# Reading a nanobody interface, mutation by mutation

The target is a DUF2063 domain-containing protein from Verrucomicrobiaceae, possibly just one domain of it. The binder is a 118-residue nanobody, numbered sequentially along its chain rather than by an antibody scheme.

Target sequence: MTSSEARELSHLLARIGAHLDQSVAFVHDHDTPENFIEYRRAVGKLMGDMFLDVMTPLYHRFPELLPDYLQGPHEIPAAAYLPSFYTPKPVTSTSQERGLEGT

Starting nanobody: QVQLVEYGGGSVQAGGYLRLSCVASGSIGFIVKMGWYRQAPGKERELVASIIVDGITNYADSVKGRFTISRDNAKNTVYLQMNSLKPEDTAVYYCAATRFGLGGTSYWGQGTQVTVSS

Modelled complex:
């Protein structure tokens, strides 16, 4: 696998992760608290396993792809995350104002 | 929909210890990195410790050997054990979390006061 092919795969994996995370926000907004807690736990495990067992080995083979938020050299372009599945509903709070990027 | 809440701050005498915890709640599926920052009056916020989901840690030089960061990935919770506390550790301690799946968006707690007196 070339560096270019690995970049393509890494962007797909980032998008899959974003979609799984968006699905958690979707369930939070549209289902009962009880169903949400179970869903978040299960999907959180899937996302963690994907990061540790799939993405981390790829970054080891292609360290130029390690994302900047993990202190790597690669800035994932915003377009790699499109199309989105779900944008969480806006919430106003002091903690979110400090760290939240727009939705 | 996403909140970070810090626990365990307070006042302690020099040489003492405190354990901070931070719980991430809400519509977040997976947190790839969690950490602690602190800000003393008149100073810039500085990294204290961070931990990523695979266990890799990073510590500020000023706390190495005294502070230990750990996390419970299943609970989206991070802990900071602070031993051998000094007056210069006095600050507001902020929890931070980097979300997987939204381009690495970071969230911050409101902070908890730690005061170390002689």
């Amino acid at each position: 696998m070339t560096s270019s092919e690995a970049r393509e795969l890494s962007h797909l994996l980032a998008r899959i992760g974003a979609h799984l995370d968006q699905s958690v926000a979707f369930v939070h907004d549209h289902d009962t608290p009880e169903n949400f807690i179970e869903y978040r736990r299960a999907v959180g495990k899937l996302m963690g396993d994907m990061f540790l067992d799939v993405m981390t080995p790829l970054y080891h083979r292609f360290p130029e792809l390690l994302p900047d938020y993990l202190q790597g050299p690669h800035e994932i372009p915003a377009a790699a995350y499109l199309p989105s599945f779900y944008t969480p509903k806006p919430v106003t709070s002091t903690s979110q104002e400090r760290g939240l990027e727009g939705t | 929909q996403v909140q970070l809440v810090e626990y365990g701050g307070g006042s302690v005498q020099a040489g003492g210890y405190l354990r901070l915890s931070c719980v991430a709640s809400g519509s977040i599926g997976f947190i790839v990195k969690m950490g602690w920052y602190r800000q003393a009056p008149g100073k810039e916020r500085e990294l204290v410790a961070s931990i990523i989901v695979d266990g890799i840690t990073n510590y500020a030089d000023s706390v190495k050997g005294r502070f230990t960061i750990s996390r419970d990935n299943a609970k989206n919770t991070v802990y900071l054990q602070m031993n051998s506390l000094k007056p210069e550790d006095t600050a507001v301690y902020y929890c931070a979390a980097t979300r997987f799946g939204l381009g690495g968006t970071s969230y911050w707690g409101q902070g908890t006061q730690v005061t170390v007196s002689s």

Every structure here, and every verdict on binding, is computed rather than measured.

The starting design lies against a mostly helical surface. In the binder's CDR1 loop, the backbones of Gly26 and Gly29 hydrogen-bond to target Arg40 and Asp21. Binder Phe30, Val32 and Val53 gather around target Phe51. From CDR3, Phe100 rests against target Met47, Met50 and Met55, while Arg99 forms a salt bridge with Asp21.

Each candidate is built on the incumbent, the best design so far, and compared with it.

## Candidate 1: Ile52Leu

How does Ile52Leu alter recognition of the target?

Result: Predicted recognition is about the same, so the incumbent stays. Either side chain at this CDR2 position only grazes target Leu70, so moving a branch probably changes little.

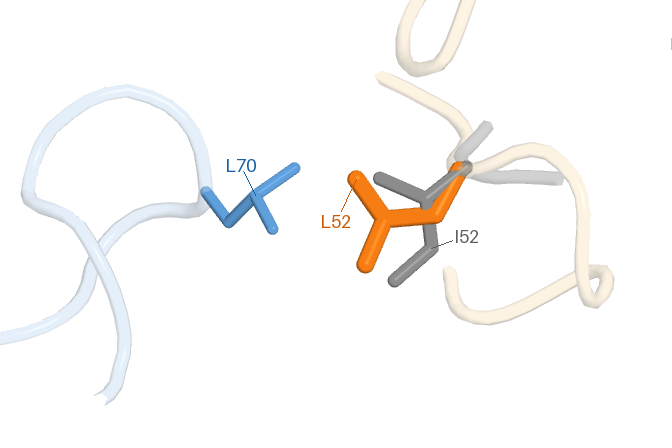
Ile52Leu beside target Leu70, with the old side chain gray, the new one orange and target residues blue. Here and below, any dashes link polar atoms that lie close in one sampled model; the text follows the consensus of the predictions, so the two can differ.

## Candidate 2: Phe100Trp/Gly103Arg/Thr105Ile

Is this CDR3 trio bad news for binding?

Result: No, the prediction is neutral, and it is set aside. Trp100 keeps the methionine contacts and hydrogen-bonds to target Ala14's backbone. Arg103 adds salt bridges with target Asp68 and Glu75, and Ile105 reaches target Gly99 and Leu100. The extra contacts bring no clear gain.

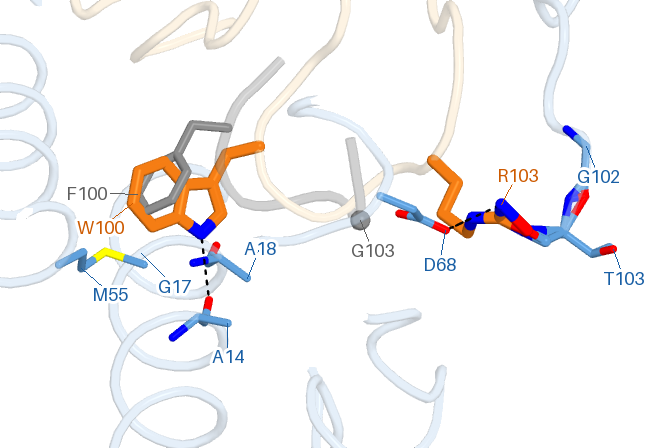
Phe100Trp and Gly103Arg with target Ala14, Met55 and Asp68.

## Candidate 3: Val53Leu/Arg99Leu/Gly103Asp

Does this set leave binding better or worse?

Result: Worse, by prediction. Leu53 still meets target Phe51 and Leu52, and Asp103 leans on target Tyr81, but Leu99 gives up the salt bridge. Leaving target Asp21 without a positive partner may be the cost.

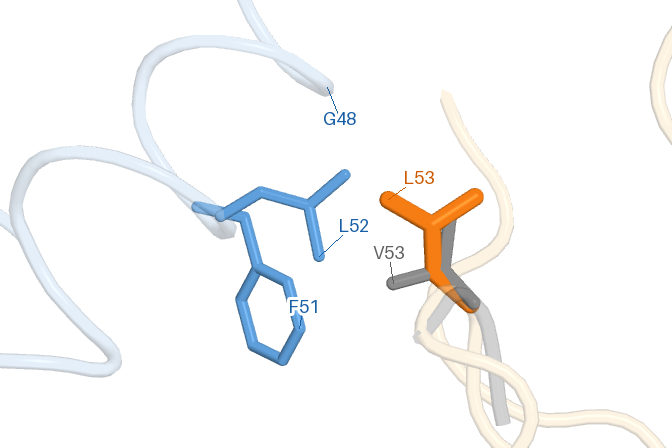
Val53Leu with target Gly48, Phe51 and Leu52.

## Candidate 4: Val32Ile

What does Val32Ile do to recognition?

Result: Modelled recognition holds level, and valine stays. Isoleucine touches the same target residues, Phe51, Tyr69 and Leu70, so its extra carbon seems to fit without adding much.

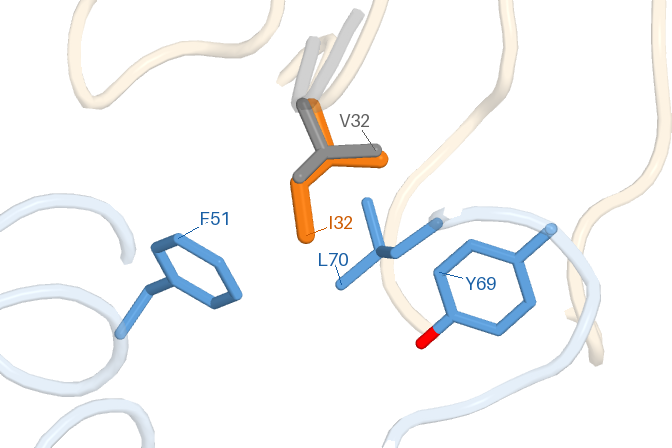
Val32Ile with target Phe51, Tyr69 and Leu70.

## Candidate 5: Lys33Trp

Does Lys33Trp spell trouble for binding?

Result: Yes, predicted binding suffers. The binder's lysine only brushed target Tyr69 and Gln71, and with tryptophan the complex cannot be modelled reliably. The large ring may crowd that target loop.

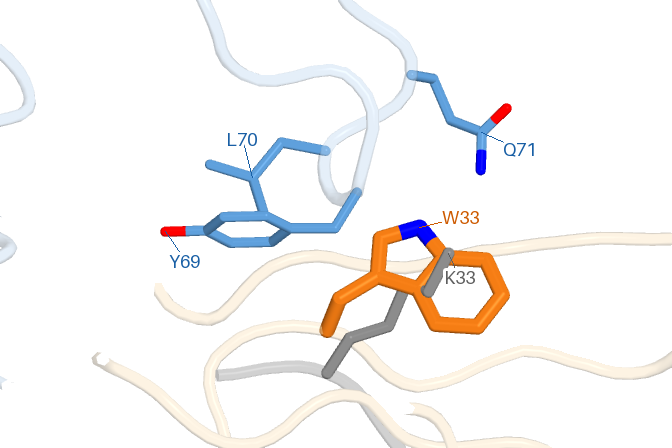
Lys33Trp with target Tyr69, Leu70 and Gln71.

## Candidate 6: Ser27Phe/Val32Tyr/Gly101Ala

Is binding stronger or weaker with these three?

Result: Far weaker, the prediction says, and the binder's placement is uncertain. Ser27 sat against target Ala25 and His28, and Val32 against Phe51. An aromatic ring could overfill either spot, though no mutation is isolated.

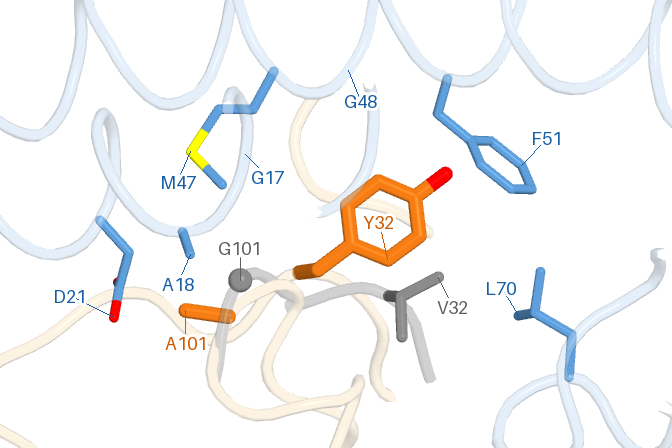
Val32Tyr and Gly101Ala with target Asp21, Phe51 and Leu70.

## Candidate 7: Val32Ile/Thr98Ser/Arg99Phe

How does this combination change recognition?

Result: Predicted recognition worsens. Ile32 loses target Leu70, Ser98 lets go of Tyr69, and Phe99 cannot pair with Asp21. Val32Ile was neutral alone, so suspicion falls on the CDR3 mutations.

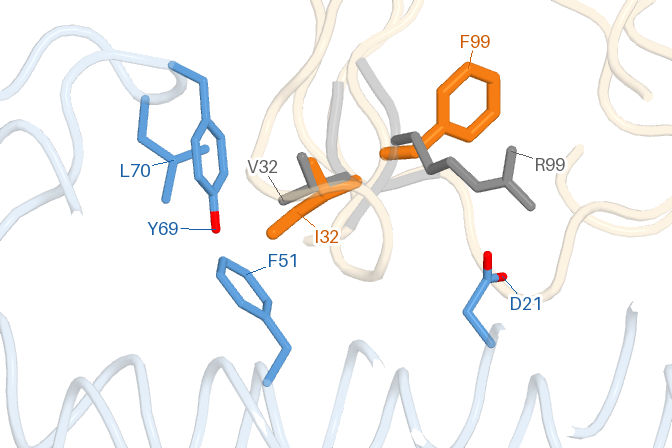
Val32Ile and Arg99Phe with target Asp21, Phe51 and Tyr69.

## Candidate 8: Ile28Phe/Lys33Ile/Gly101Ala

Are these mutations bad news for binding?

Result: No, predicted binding rises, and this becomes the incumbent. Ile33 settles against target Leu70 and Ala101 against Asp21, while Phe28 stays as peripheral as the isoleucine it replaces. Modest nonpolar groups may be filling gaps, but the credit is shared.

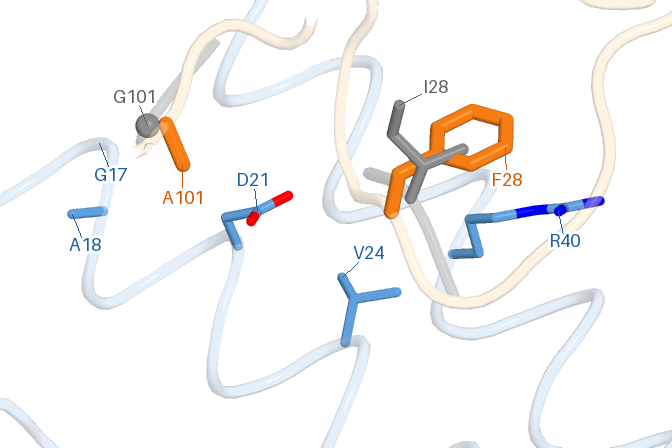
Gly101Ala and Ile28Phe with target Asp21, Val24 and Arg40.

## Candidate 9: Ser106Thr

Does Ser106Thr leave binding better or worse?

Result: Neither; computed binding is about equal, and the incumbent stands. This CDR3 position has no lasting hold on the target with either side chain.

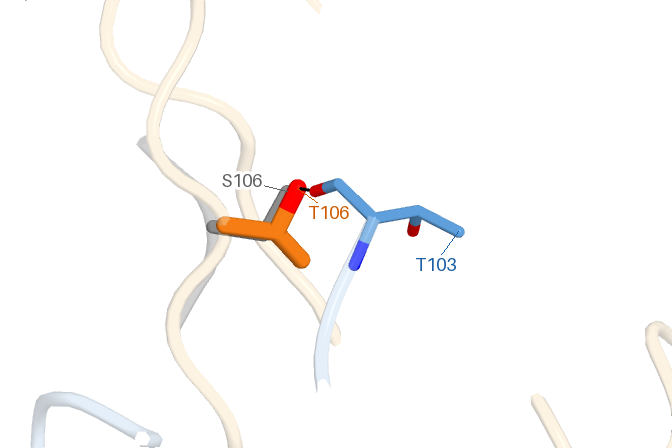
Ser106Thr with target Thr103.

## Candidate 10: Leu102Arg

How does Leu102Arg affect recognition?

Result: Predicted recognition improves, giving a new incumbent. Leucine merely skimmed target Tyr81, whereas arginine lies against it and hydrogen-bonds to target Ser84. A long side chain with a polar tip apparently suits this spot, even though binder Ser27 loses target Ala25 and Thr98 loses Tyr69.

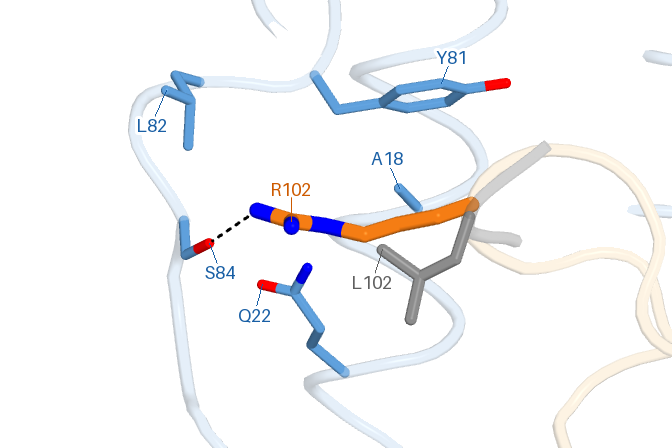
Leu102Arg with target Tyr81 and Ser84.

## Candidate 11: Gly26Glu/Arg102Thr/Gly103Tyr

Does this trio hurt binding?

Result: Yes, predicted binding falls sharply, and no dependable arrangement emerges. Threonine lacks Arg102's reach, and both replaced glycines made backbone hydrogen bonds, Gly26 to target Arg40 and Gly103 to Tyr81. Any of these changes could matter.

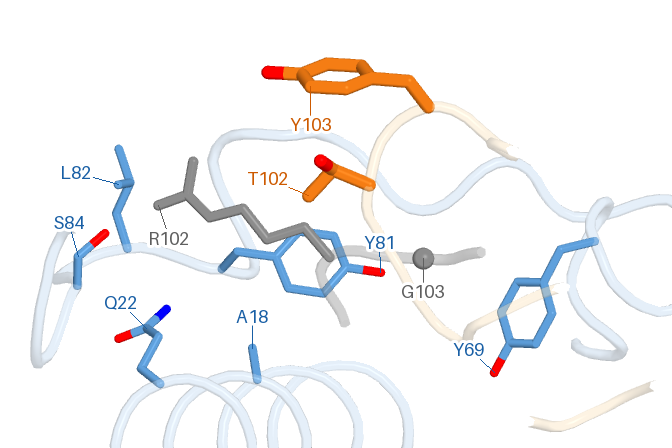
Gly103Tyr and Arg102Thr, laid onto the earlier design's pose, with target Tyr69, Tyr81 and Ser84.

## Candidate 12: Ile33His/Val53Ile/Arg102Trp

Is binding better or worse with this set?

Result: Much worse, by prediction. His33 leaves target Leu70, while Trp102 loses the Ser84 bond and hardly reaches Tyr81. Ile53 keeps valine's contacts, so the other two mutations are likelier causes.

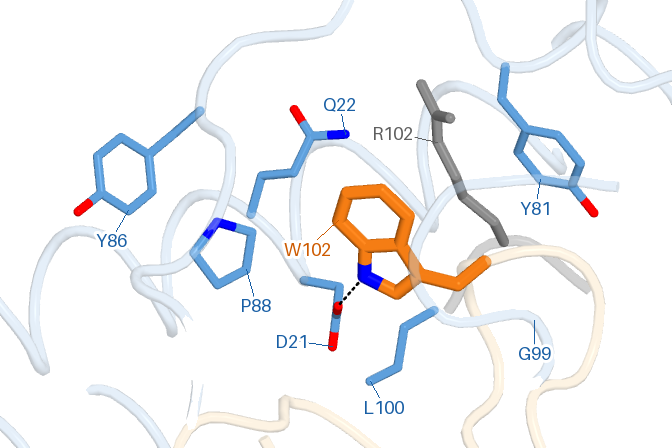
Arg102Trp with target Asp21, Tyr81 and Tyr86.

## Candidate 13: Ile52Leu/Arg99Leu/Ser106Thr

What happens to recognition with these three?

Result: Modelled recognition improves, and all three are carried forward. Leu52 slips off target Phe51, Leu99 drops the Asp21 salt bridge, and Thr106 remains uninvolved. Binder Arg102 and Gly103 release target Tyr81, but Phe100 gains Phe51 and Tyr69, and Ser27 regains Ala25.

Arg99Leu was also part of the weaker candidate 3. This time Arg102 is present, and in this design's model it pairs with target Asp21, which may make Arg99 dispensable.

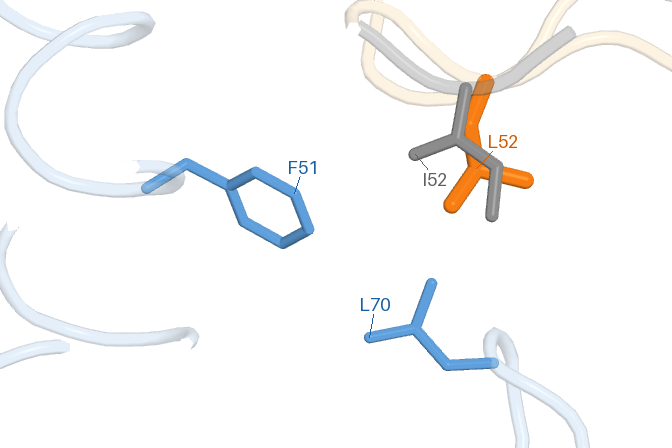
Ile52Leu with target Phe51 and Leu70.

## Candidate 14: Gly29Phe/Leu99Phe/Gly103Leu

Is this combination bad for binding?

Result: Yes, predicted binding drops steeply. Phe29 touches target Asp21 and Pro88 but loses glycine's hydrogen bond, while Phe99 and Leu103 offer little contact. The binder shifts, and Gly26's bond to target Arg40 breaks too, suggesting that CDR1 has been pushed out of place.

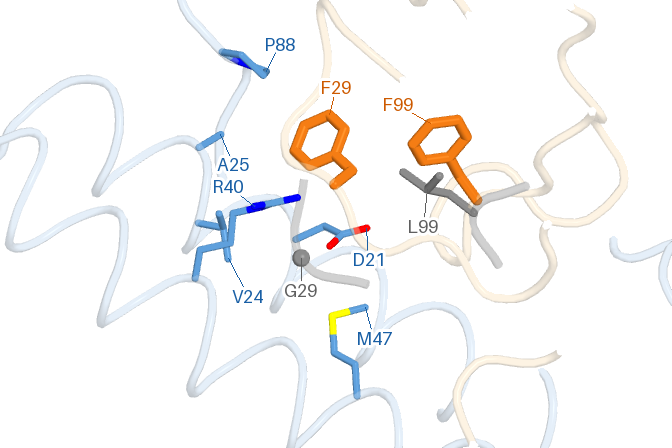
Gly29Phe and Leu99Phe with target Asp21, Arg40 and Pro88.

## Candidate 15: Phe30His/Thr98Phe/Phe100Lys

Do these mutations leave binding stronger or weaker?

Result: Far weaker in the prediction, with no trustworthy model of the complex. Phe30 covered target Met47 and Gly48, and Phe100 the methionine-rich patch. Polar or charged replacements probably suit that oily surface poorly, and Phe98 may add crowding near target Tyr69.

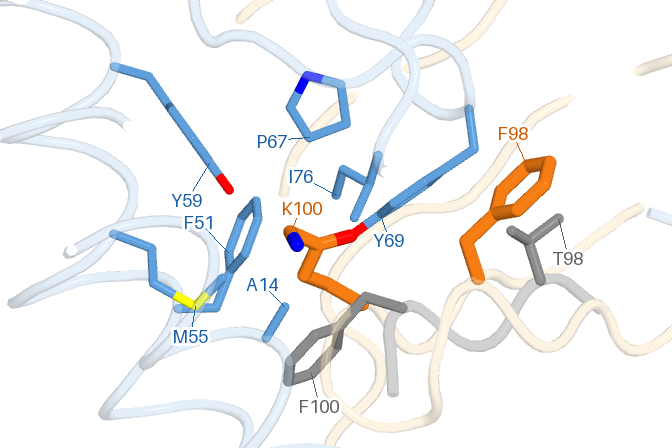
Phe100Lys and Thr98Phe with target Phe51, Met55 and Tyr69.

## Candidate 16: Gly26Lys/Gly29Ala/Thr98Ser

How does this set alter recognition?

Result: Predicted recognition worsens greatly. Lys26 keeps the backbone bond to target Arg40 and Ser98 still brushes Tyr69, but Ala29 trades the Asp21 bond for contact with Val24. The binder moves, pulling Ser27 off target Ala25 and His28. Even a methyl may be too much at position 29, though lysine near Arg40 could also be unwelcome.

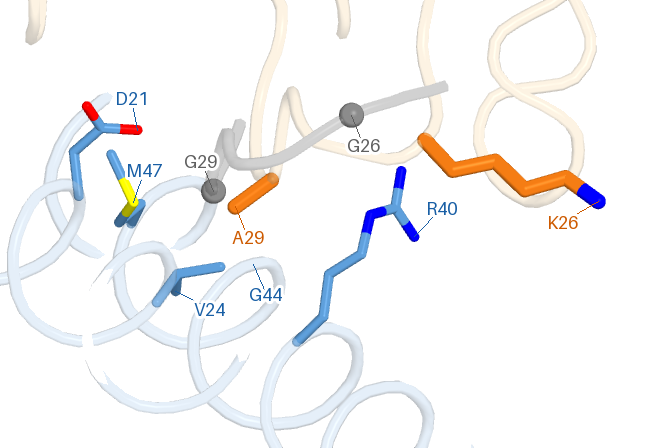
Gly29Ala and Gly26Lys with target Asp21, Val24 and Arg40.

## Candidate 17: Gly26Tyr/Val32Tyr/Leu99Arg

Do these three spell trouble for binding?

Result: Yes, predicted binding suffers badly, and the binder cannot be placed with confidence. Restoring Arg99 does not offset whatever the tyrosines cost. They may be too bulky where Gly26 met target Arg40 and Val32 met Phe51 and Tyr69.

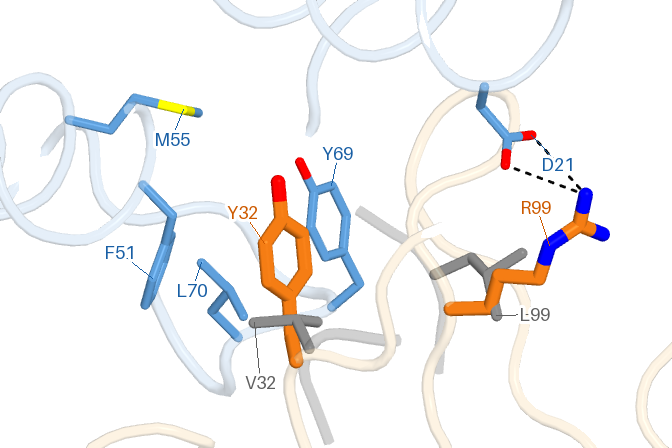
Val32Tyr and Leu99Arg with target Asp21, Phe51 and Tyr69.

## Candidate 18: Phe28His/Gly29Leu/Phe100Trp

Does binding come out better or worse with this trio?

Result: Far worse, as computed. His28 contacts target Asp21, and Trp100 keeps phenylalanine's partners while adding Gly17. Leu29 touches target Arg40 but loses the backbone bond to Asp21. That loss is the leading suspect, since it accompanies every replacement of Gly29.

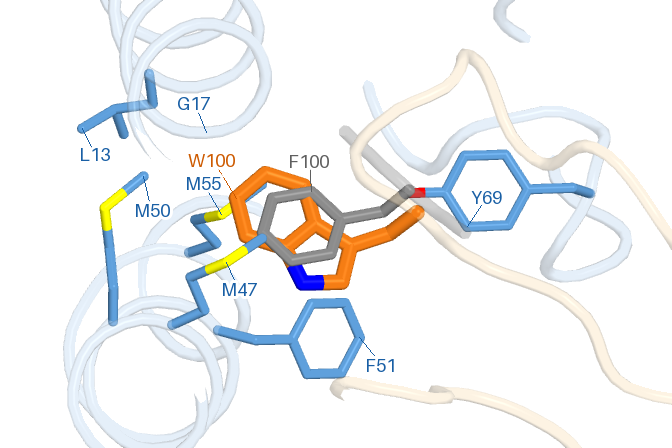
Phe100Trp with target Met47, Met50, Phe51 and Met55.

## The best design

Candidate 13 is the best overall, predicted to bind far better than the start, with a confidently modelled interface. It carries Ile28Phe/Lys33Ile/Ile52Leu/Arg99Leu/Gly101Ala/Leu102Arg/Ser106Thr.

Final nanobody: QVQLVEYGGGSVQAGGYLRLSCVASGSFGFIVIMGWYRQAPGKERELVASILVDGITNYADSVKGRFTISRDNAKNTVYLQMNSLKPEDTAVYYCAATLFARGGTTYWGQGTQVTVSS

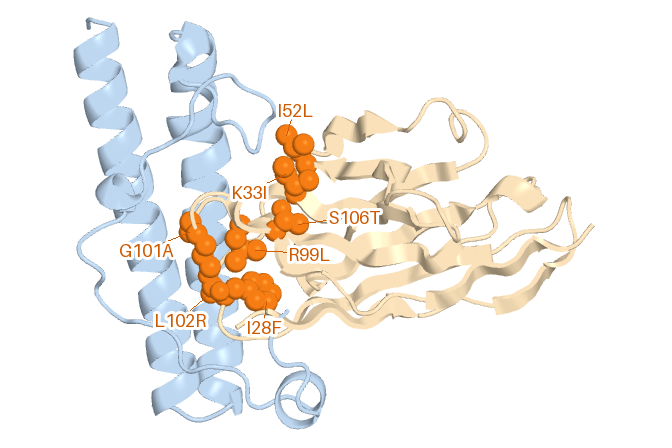
The final complex, with the target pale blue, the binder pale orange and side chains that differ from the start as orange spheres.

## What this target wants

The predictions favor a hydrophobic center: binder Phe30 and Phe100 over the target's Met47, Met50, Phe51 and Met55, flanked by compact nonpolar residues at binder positions 32 and 53. They also favor glycine at 26 and 29, whose backbones bond to target Arg40 and Asp21, and a small serine at 27.

Target Asp21 appears to want a positive partner, supplied in the end by binder Arg102, with Ala101 alongside. Leu102Arg is the only mutation that improves predicted binding when tested alone. At binder position 33, isoleucine features in an improvement, while tryptophan alone is unfavorable.

The predictions discourage replacing those CDR1 glycines, putting tyrosine at 32, making the central phenylalanines polar, or removing Arg102. Most of that evidence comes from combined mutations, so the blame on any one position remains an inference.